Client: How does this minibinder sit on its target, a diguanylate cyclase from Burkholderiaceae?

Starting design: SNKAILDDLERRLTRMAGEKKIDLKALKTTVIRAAGILIANKASREELLRLIRIMQDAVAKIDDSNPGAKKFLRSMIKHVREYIAAQ

Target: MNRAHFFKLADKEVERSKRSGKPLSFVMIDADHFKRVNDTAGHQAGDKVLTQIVLEARRSLRSIDVIARLGGEEFCLMLPATAADGAMLIAERIRATIEALRIETEAGQLAGTVSLGCASLTNEIASVQELLAVADKALYTAKETGRNRVEG

A model of the two together, with the target as the first chain:
């Protein structure tokens, strides 16, 4: 799913959650050291790493959950009816699953990790743009404090 | 091993639950990481029920002056139960 399509769905889901009072969470995901993977193992290996991130995330998600690619190695999950603690648990599941992967590439077997940042709908964080900004700040903290971790 | 993860979690939660004032951030980090890893490792129903037992025991031990810690653990128990039921 591309960025424009994600924003359209997310706008609708934010409004739905406000009306119903049900929780909503976003999770930002970034592949750790992705430039280094491309530089040392080639772009085909990098593409396989990104594909594995999407596959493992989808295996952990419900049919109502959304995953979108927002940048080169950056993804966003939208998790309807999911409060902050639930989003953190889902994010940690994804982190741990990806940490355990061994990805077969033409450059050999690769291991990689992701960093994740969570944000949840509140009275103060009430738009798609605000949810993304809070999740991105949490992701930045995850990267600055050692990578391969979940912040929220 | 999942047994080692559960043994470590039990020791840490028992210690934290005995504190007068509980560091809620440390509690959340400890529990969420253990639960997330156990689920990622495809922990058995029996192992996930032990995870629930460990959290229930911690809730019972935590002083009522720590309502945030109790609320968090009850929420996590609910999440793990829902995960088990969906399997």
């Amino acid at each position: 799913m591309n960025r424009a399509h994600f924003f359209k769905l997310a706008d609708k889901e934010v409004e739905r959650s406000k009306r119903s009072g049900k929780p909503l969470s976003f999770v930002m995901i970034d592949a750790d050291h992705f430039k280094r993977v491309n530089d040392t193992a080639g772009h085909q290996a990098g593409d396989k790493v990104l594909t594995q991130i999407v596959l493992e995330a989808r295996r952990s998600l419900r049919s109502i959950d959304v995953i979108a690619r927002l940048g080169g190695e950056e993804f966003c999950l939208m998790l309807p009816a999911t409060a902050a603690d639930g989003a953190m648990l889902i994010a940690e599941r994804i982190r741990a699953t990806i940490e355990a992967l061994r990805i077969e590439t033409e450059a050999g077997q690769l291991a990689g990790t992701v960093s994740l940042g969570c944000a949840s709908l509140t009275n103060e964080i009430a738009s798609v743009q605000e949810l993304l900004a809070v999740a991105d700040k949490a992701l930045y903290t995850a990267k600055e404090t050692g990578r391969n971790r979940v912040e929220g | 091993s999942n047994k080692a993860i559960l043994d470590d979690l039990e020791r840490r939660l028992t210690r934290m639950a005995g504190e007068k004032k509980i560091d809620l951030k440390a509690l959340k980090t400890t529990v969420i990481r253990a639960a997330g890893i156990l689920i990622a490792n495809k922990a058995s129903r029996e192992e996930l029920l032990r995870l629930i037992r460990i959290m229930q025991d911690a809730v019972a031990k935590i002083d009522d002056s720590n309502p945030g810690a109790k609320k968090f653990l009850r929420s996590m128990i609910k999440h793990v139960r829902e995960y088990i039921a969906a399997q």

Consultant: It lays two helices across a helical patch. On binder helix 2, K28 forms a salt bridge with target D85, while I32, R33, I39 and A40 cover target M88, L89, E92, R93, A96 and T97. On helix 4, F72, M76, H79 and Y83 meet target D85, L89, G86 and R93, respectively. All structures and binding outcomes here are computed, not measured.

Client: In the binder, R33 lies against target E92, G36 grazes L89, E92, R93 and A96, and I39 meets L89 and R93. How does R33M with G36S and I39M compare?

Consultant: It is predicted to bind far more weakly, with no reliable placement. Losing charge and crowding the glycine site could both contribute.

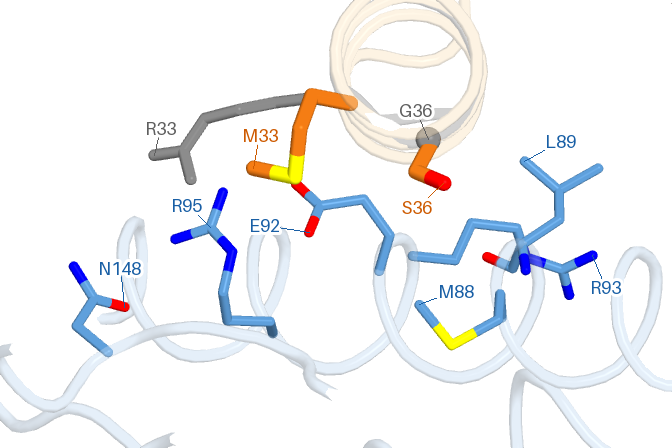
R33M and G36S overlaid on the parent's pose near target L89, E92 and R93, with old side chains gray, new ones orange and target residues blue. These views use one predicted model apiece and draw its polar contacts as dashes; the text counts only contacts that most of the models share.

Client: Is binding impaired by A40S with H79F? A40 rests on target A96 and T97, and H79 on G86.

Consultant: Yes, predicted binding drops sharply, and the pose is uncertain. Serine may bury an unpaired hydroxyl, or phenylalanine may fit poorly against the target's backbone.

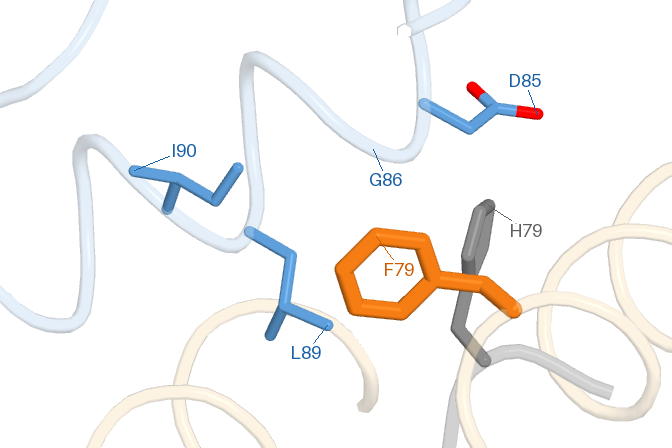
H79F beside target D85, G86 and L89.

Client: R33 contacts target E92, and I37 brushes E92, R95 and A96. Suppose I claim R33F with I37V binds better. Do you agree?

Consultant: I disagree; it is predicted to bind far worse. F33 and V37 keep those contacts, so the contacts don't explain the loss.

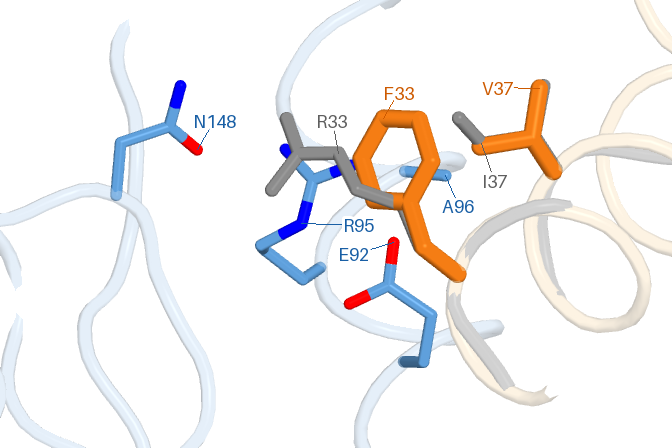
R33F and I37V beside target E92, R95 and A96.

Client: Frankly, is I32L with A35L and G36M bad news? I32 sits against target M88 and E92, while A35 and G36 skim L89.

Consultant: Yes, modelled binding suffers badly, and no dependable pose emerges. Larger side chains at 35 and 36 may hold helix 2 off the target.

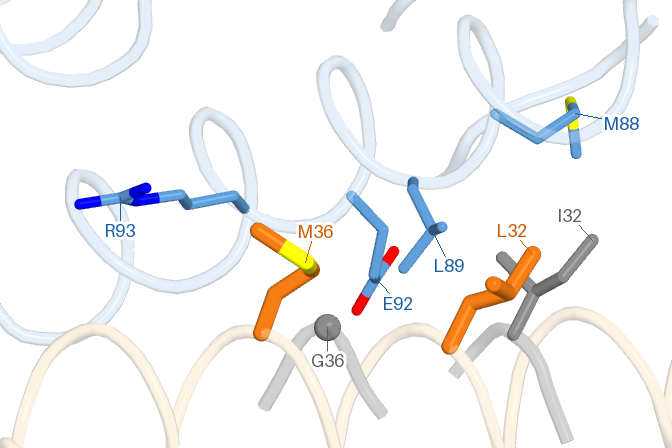
I32L and G36M near target M88, L89 and E92.

Client: How does R33K with S75L compare with the parent? R33 leans on target E92, and S75 just reaches D85.

Consultant: Expected binding is much weaker, with the placement unresolved. Lysine keeps the charge but alters its geometry, and leucine may be a poor neighbor for an aspartate.

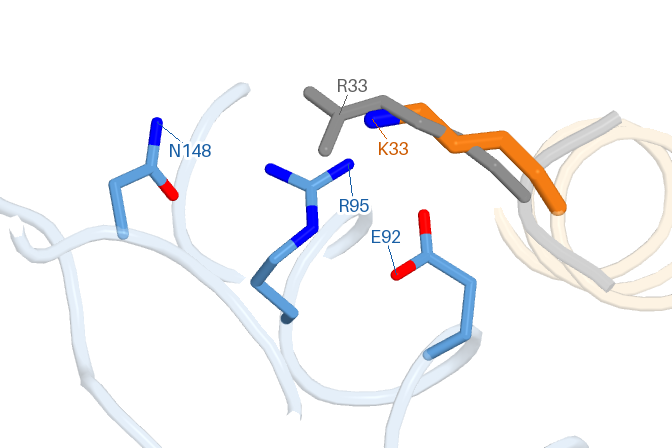
R33K near target E92 and R95.

Client: Do F72L, S75Y and Y83F impair binding? F72 and, lightly, S75 touch target D85, while Y83 lies against R93.

Consultant: Yes, severely, in the prediction. Without a trustworthy pose, I can only suggest crowding at 75, or loss of the ring at 72 or the hydroxyl at 83.

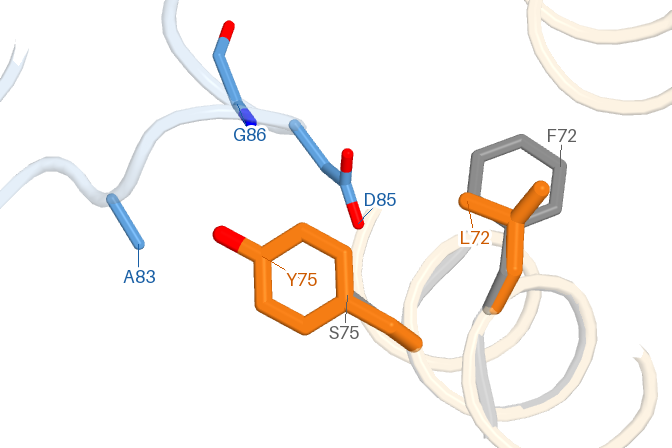
S75Y and F72L overlaid on the parent's pose near target D85 and G86.

Client: G68 has no lasting target contact, and H79 rests on target G86. Agree or disagree: G68D with H79N makes a better binder.

Consultant: Agree, it is predicted to bind better and becomes the parent. N79 only skims target D85, G86 and L89. Binder S75 gains a hydrogen bond to target D85, and binder R33 a salt bridge to E92, while K28 loses its bridge. The smaller asparagine may let helix 4 settle differently, though D68 could also contribute.

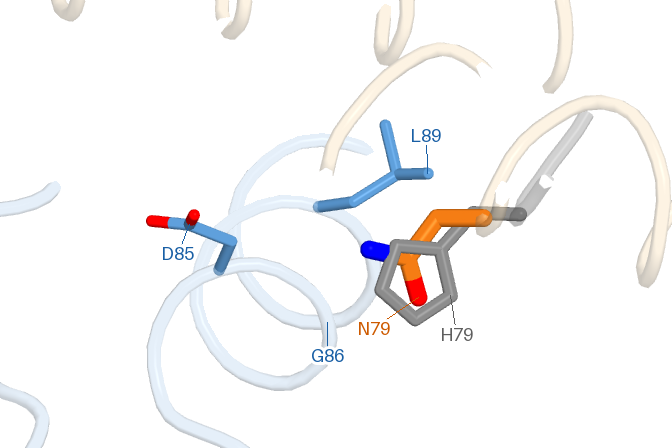
H79N beside target D85, G86 and L89.

Client: Is A35I with I37L bad news? A35 brushes target L89, and I37 brushes E92, R95 and A96.

Consultant: Yes, computed binding falls steeply, leaving no convincing pose. These lightly touching positions may still have little room for different shapes.

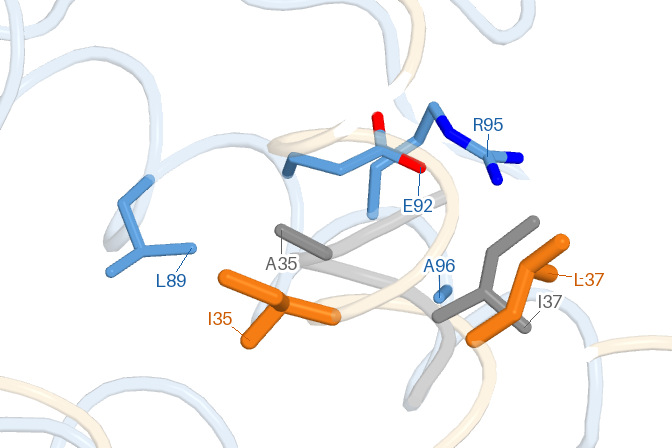
I37L and A35I near target L89, E92, R95 and A96.

Client: R33 now pairs with target E92, G36 lies close to L89 and R93, and Y83 meets R93. How do R33N, G36H and Y83D fare together?

Consultant: Predicted binding is far weaker than the parent's, with no clear placement. The lost salt bridge, added bulk at 36 and missing ring at 83 are all plausible causes.

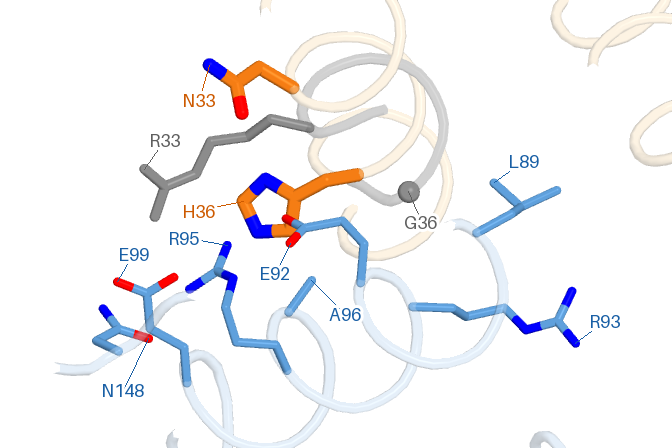
G36H and R33N near target L89, E92, R93 and R95.

Client: Is binding impaired by I32F with I37L? I32 nestles against target M88 and E92, and I37 skims E92, R95 and A96.

Consultant: Yes, a large loss is predicted, and the pose is unsettled. Phenylalanine may be too big, but I37L also appears in an earlier weakened variant.

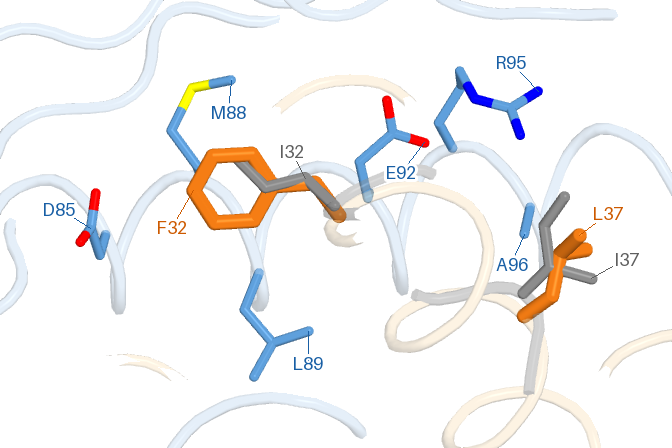
I32F and I37L near target M88, E92 and A96.

Client: R33L with Y83E replaces the binder's partners for target E92 and R93. Would you agree it binds better?

Consultant: No, it is expected to bind much worse, with no credible pose. Glutamate could in principle pair with target R93, but that apparently cannot make up for removing arginine and tyrosine.

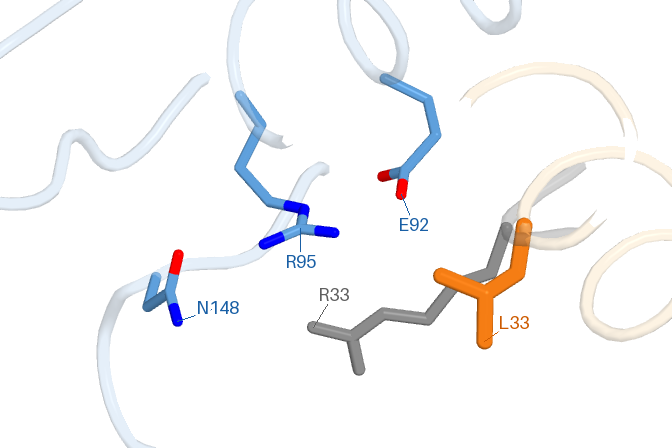
R33L beside target E92 and R95.

Client: Does I37T with N79Q spell trouble? I37 lightly touches target E92, R95 and A96, as N79 does D85, G86 and L89.

Consultant: Yes, predicted binding suffers greatly. T37 keeps its light contacts, while Q79 presses on target G86. Target D85 regains binder K28 and loses its hydrogen bond from S75. This echoes the start, hinting that a longer residue at 79 shifts helix 4, though threonine may also cost something.

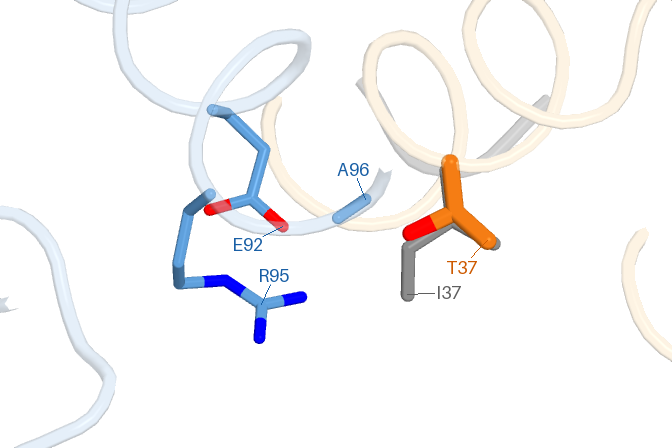
I37T beside target E92, R95 and A96.

Client: How does I32V with R33H compare? I32 contacts target M88 and E92, and R33 bridges to E92.

Consultant: It is modelled to bind far more weakly. V32 keeps its neighbors, but H33 hardly reaches target E92 and R95. Losing arginine's reach and charge is a likely reason, although valine also offers less surface.

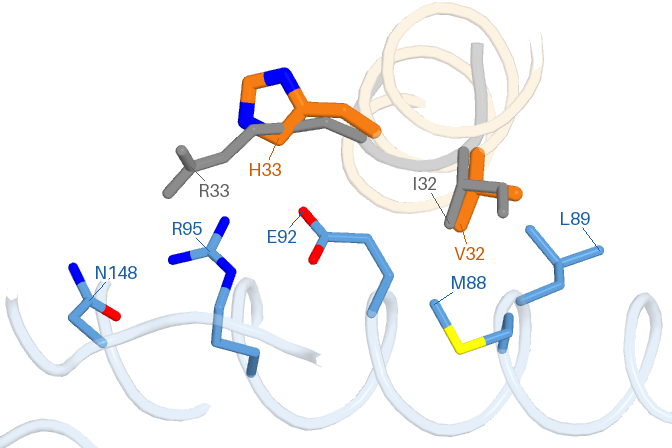
I32V and R33H near target M88, E92 and R95.

Client: Do R33Y, G36Q and M76D impair binding? R33 pairs with target E92, while G36 grazes L89 and M76 lies against it.

Consultant: Yes, predicted binding is greatly impaired, and the pose differs. Y33 meets target R58, Q36 hydrogen-bonds to the backbone of target R62 and D65, and D76 to target S63. Bulk at 36 or a charge beside target L89 may disfavor the original site.

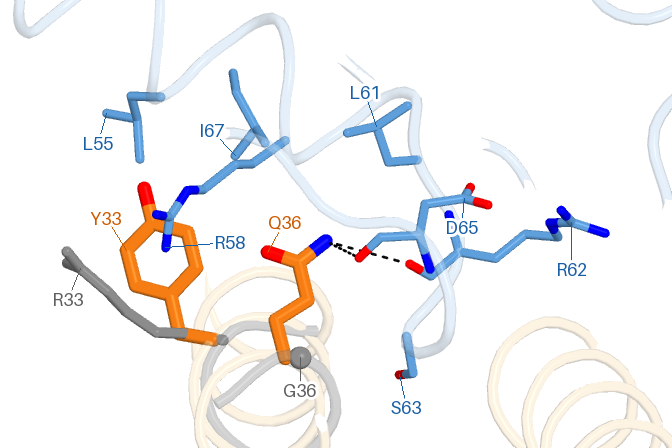
G36Q and R33Y, with the parent overlaid on the new pose, near target R58, R62, S63 and D65.

Client: Binder loop residues K20 and I62 make no steady target contact. Say I claim K20G with I62T binds better.

Consultant: I agree; predicted binding improves, and this becomes the parent. Neither new residue engages the target, so contacts don't explain the gain.

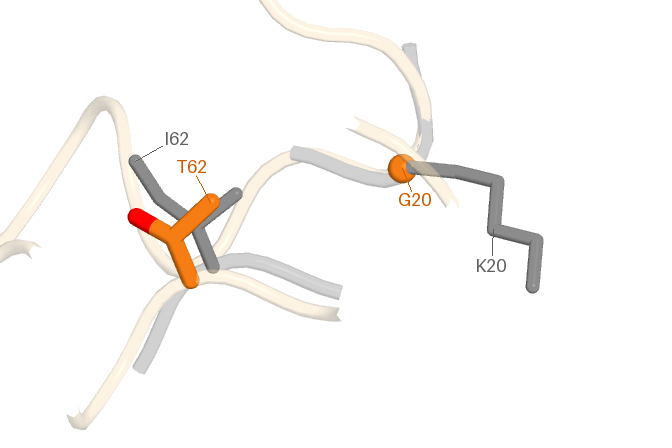
K20G and I62T, with no target residue close enough to draw.

Client: Honestly, is R33K with F72V bad news? In this parent, R33 rests on target E92 without the salt bridge, and F72 on D85.

Consultant: Yes, computed binding suffers heavily, with no reliable pose. Valine removes a broad ring, and both variants containing R33K fare poorly, though neither isolates it.

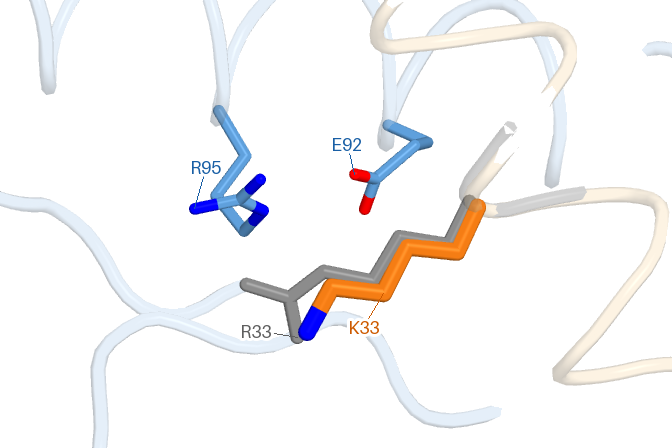
R33K beside target E92 and R95.

Client: How do N2R, M16F and N41Q compare with the parent? Binder N2 and M16 in helix 1, and N41 in helix 2, lack persistent target contacts.

Consultant: The variant is predicted to bind more tightly and becomes the parent. The new residues also lack such contacts, so the effect may be indirect, perhaps through the binder's own packing.

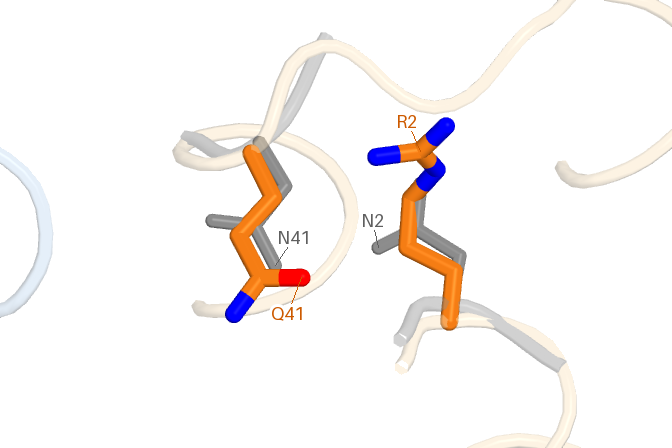
N2R and N41Q, with no target residue near enough to draw.

Client: Is binding impaired by I37V, I39K and N79Q? I37 skims target E92, R95 and A96, I39 covers L89 and R93, and N79 brushes D85, G86 and L89.

Consultant: Yes, strongly, by prediction, and the placement is uncertain. Lysine would put a positive charge beside the target's leucine and arginine, although the other two changes also occur in weakened variants.

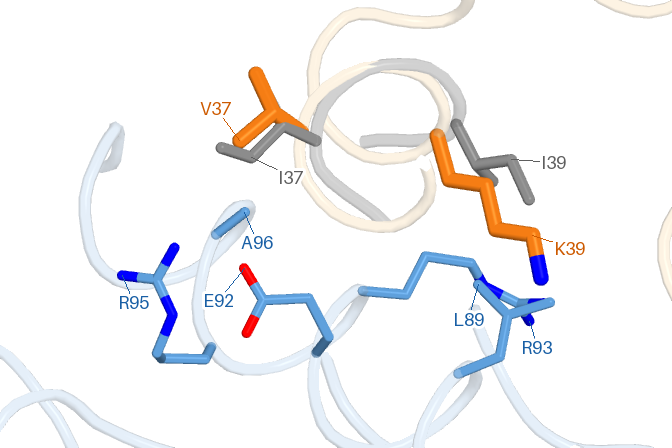
I39K and I37V overlaid on the parent's pose near target L89, R93 and A96.

Client: Which design is best overall?

Consultant: The one carrying N2R, M16F, K20G, N41Q, I62T, G68D and H79N. It has a confidently modelled interface and is predicted to bind far better than the start.

Final design: SRKAILDDLERRLTRFAGEGKIDLKALKTTVIRAAGILIAQKASREELLRLIRIMQDAVAKTDDSNPDAKKFLRSMIKNVREYIAAQ

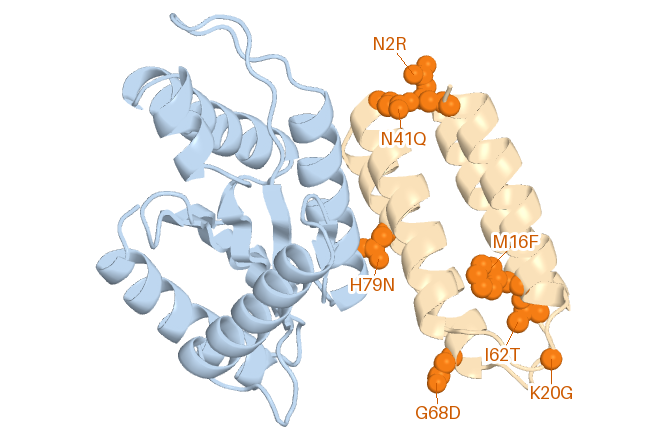
The final complex, with the target pale blue, the binder pale orange and side chains that differ from the start as orange spheres.

Client: So what does this target want from a binder?

Consultant: The predictions favor hydrophobic I32, I39 and M76 over target M88 and L89, and long, charged R33 against target E92. They favor small residues at binder 35, 36 and 40, isoleucine at 37, and aromatic F72 and Y83 against target D85 and R93. A compact, polar N79 accompanies a hydrogen bond from binder S75 to target D85.

They disfavor variants that enlarge G36 or S75, replace R33 or I37, or put charges at binder 39, 76 or 83. Every variant combines changes, so these individual preferences remain inferences. Apart from H79N, the changes carried forward lie outside the contact surface, so the predictions favor preserving that face and varying the scaffold around it.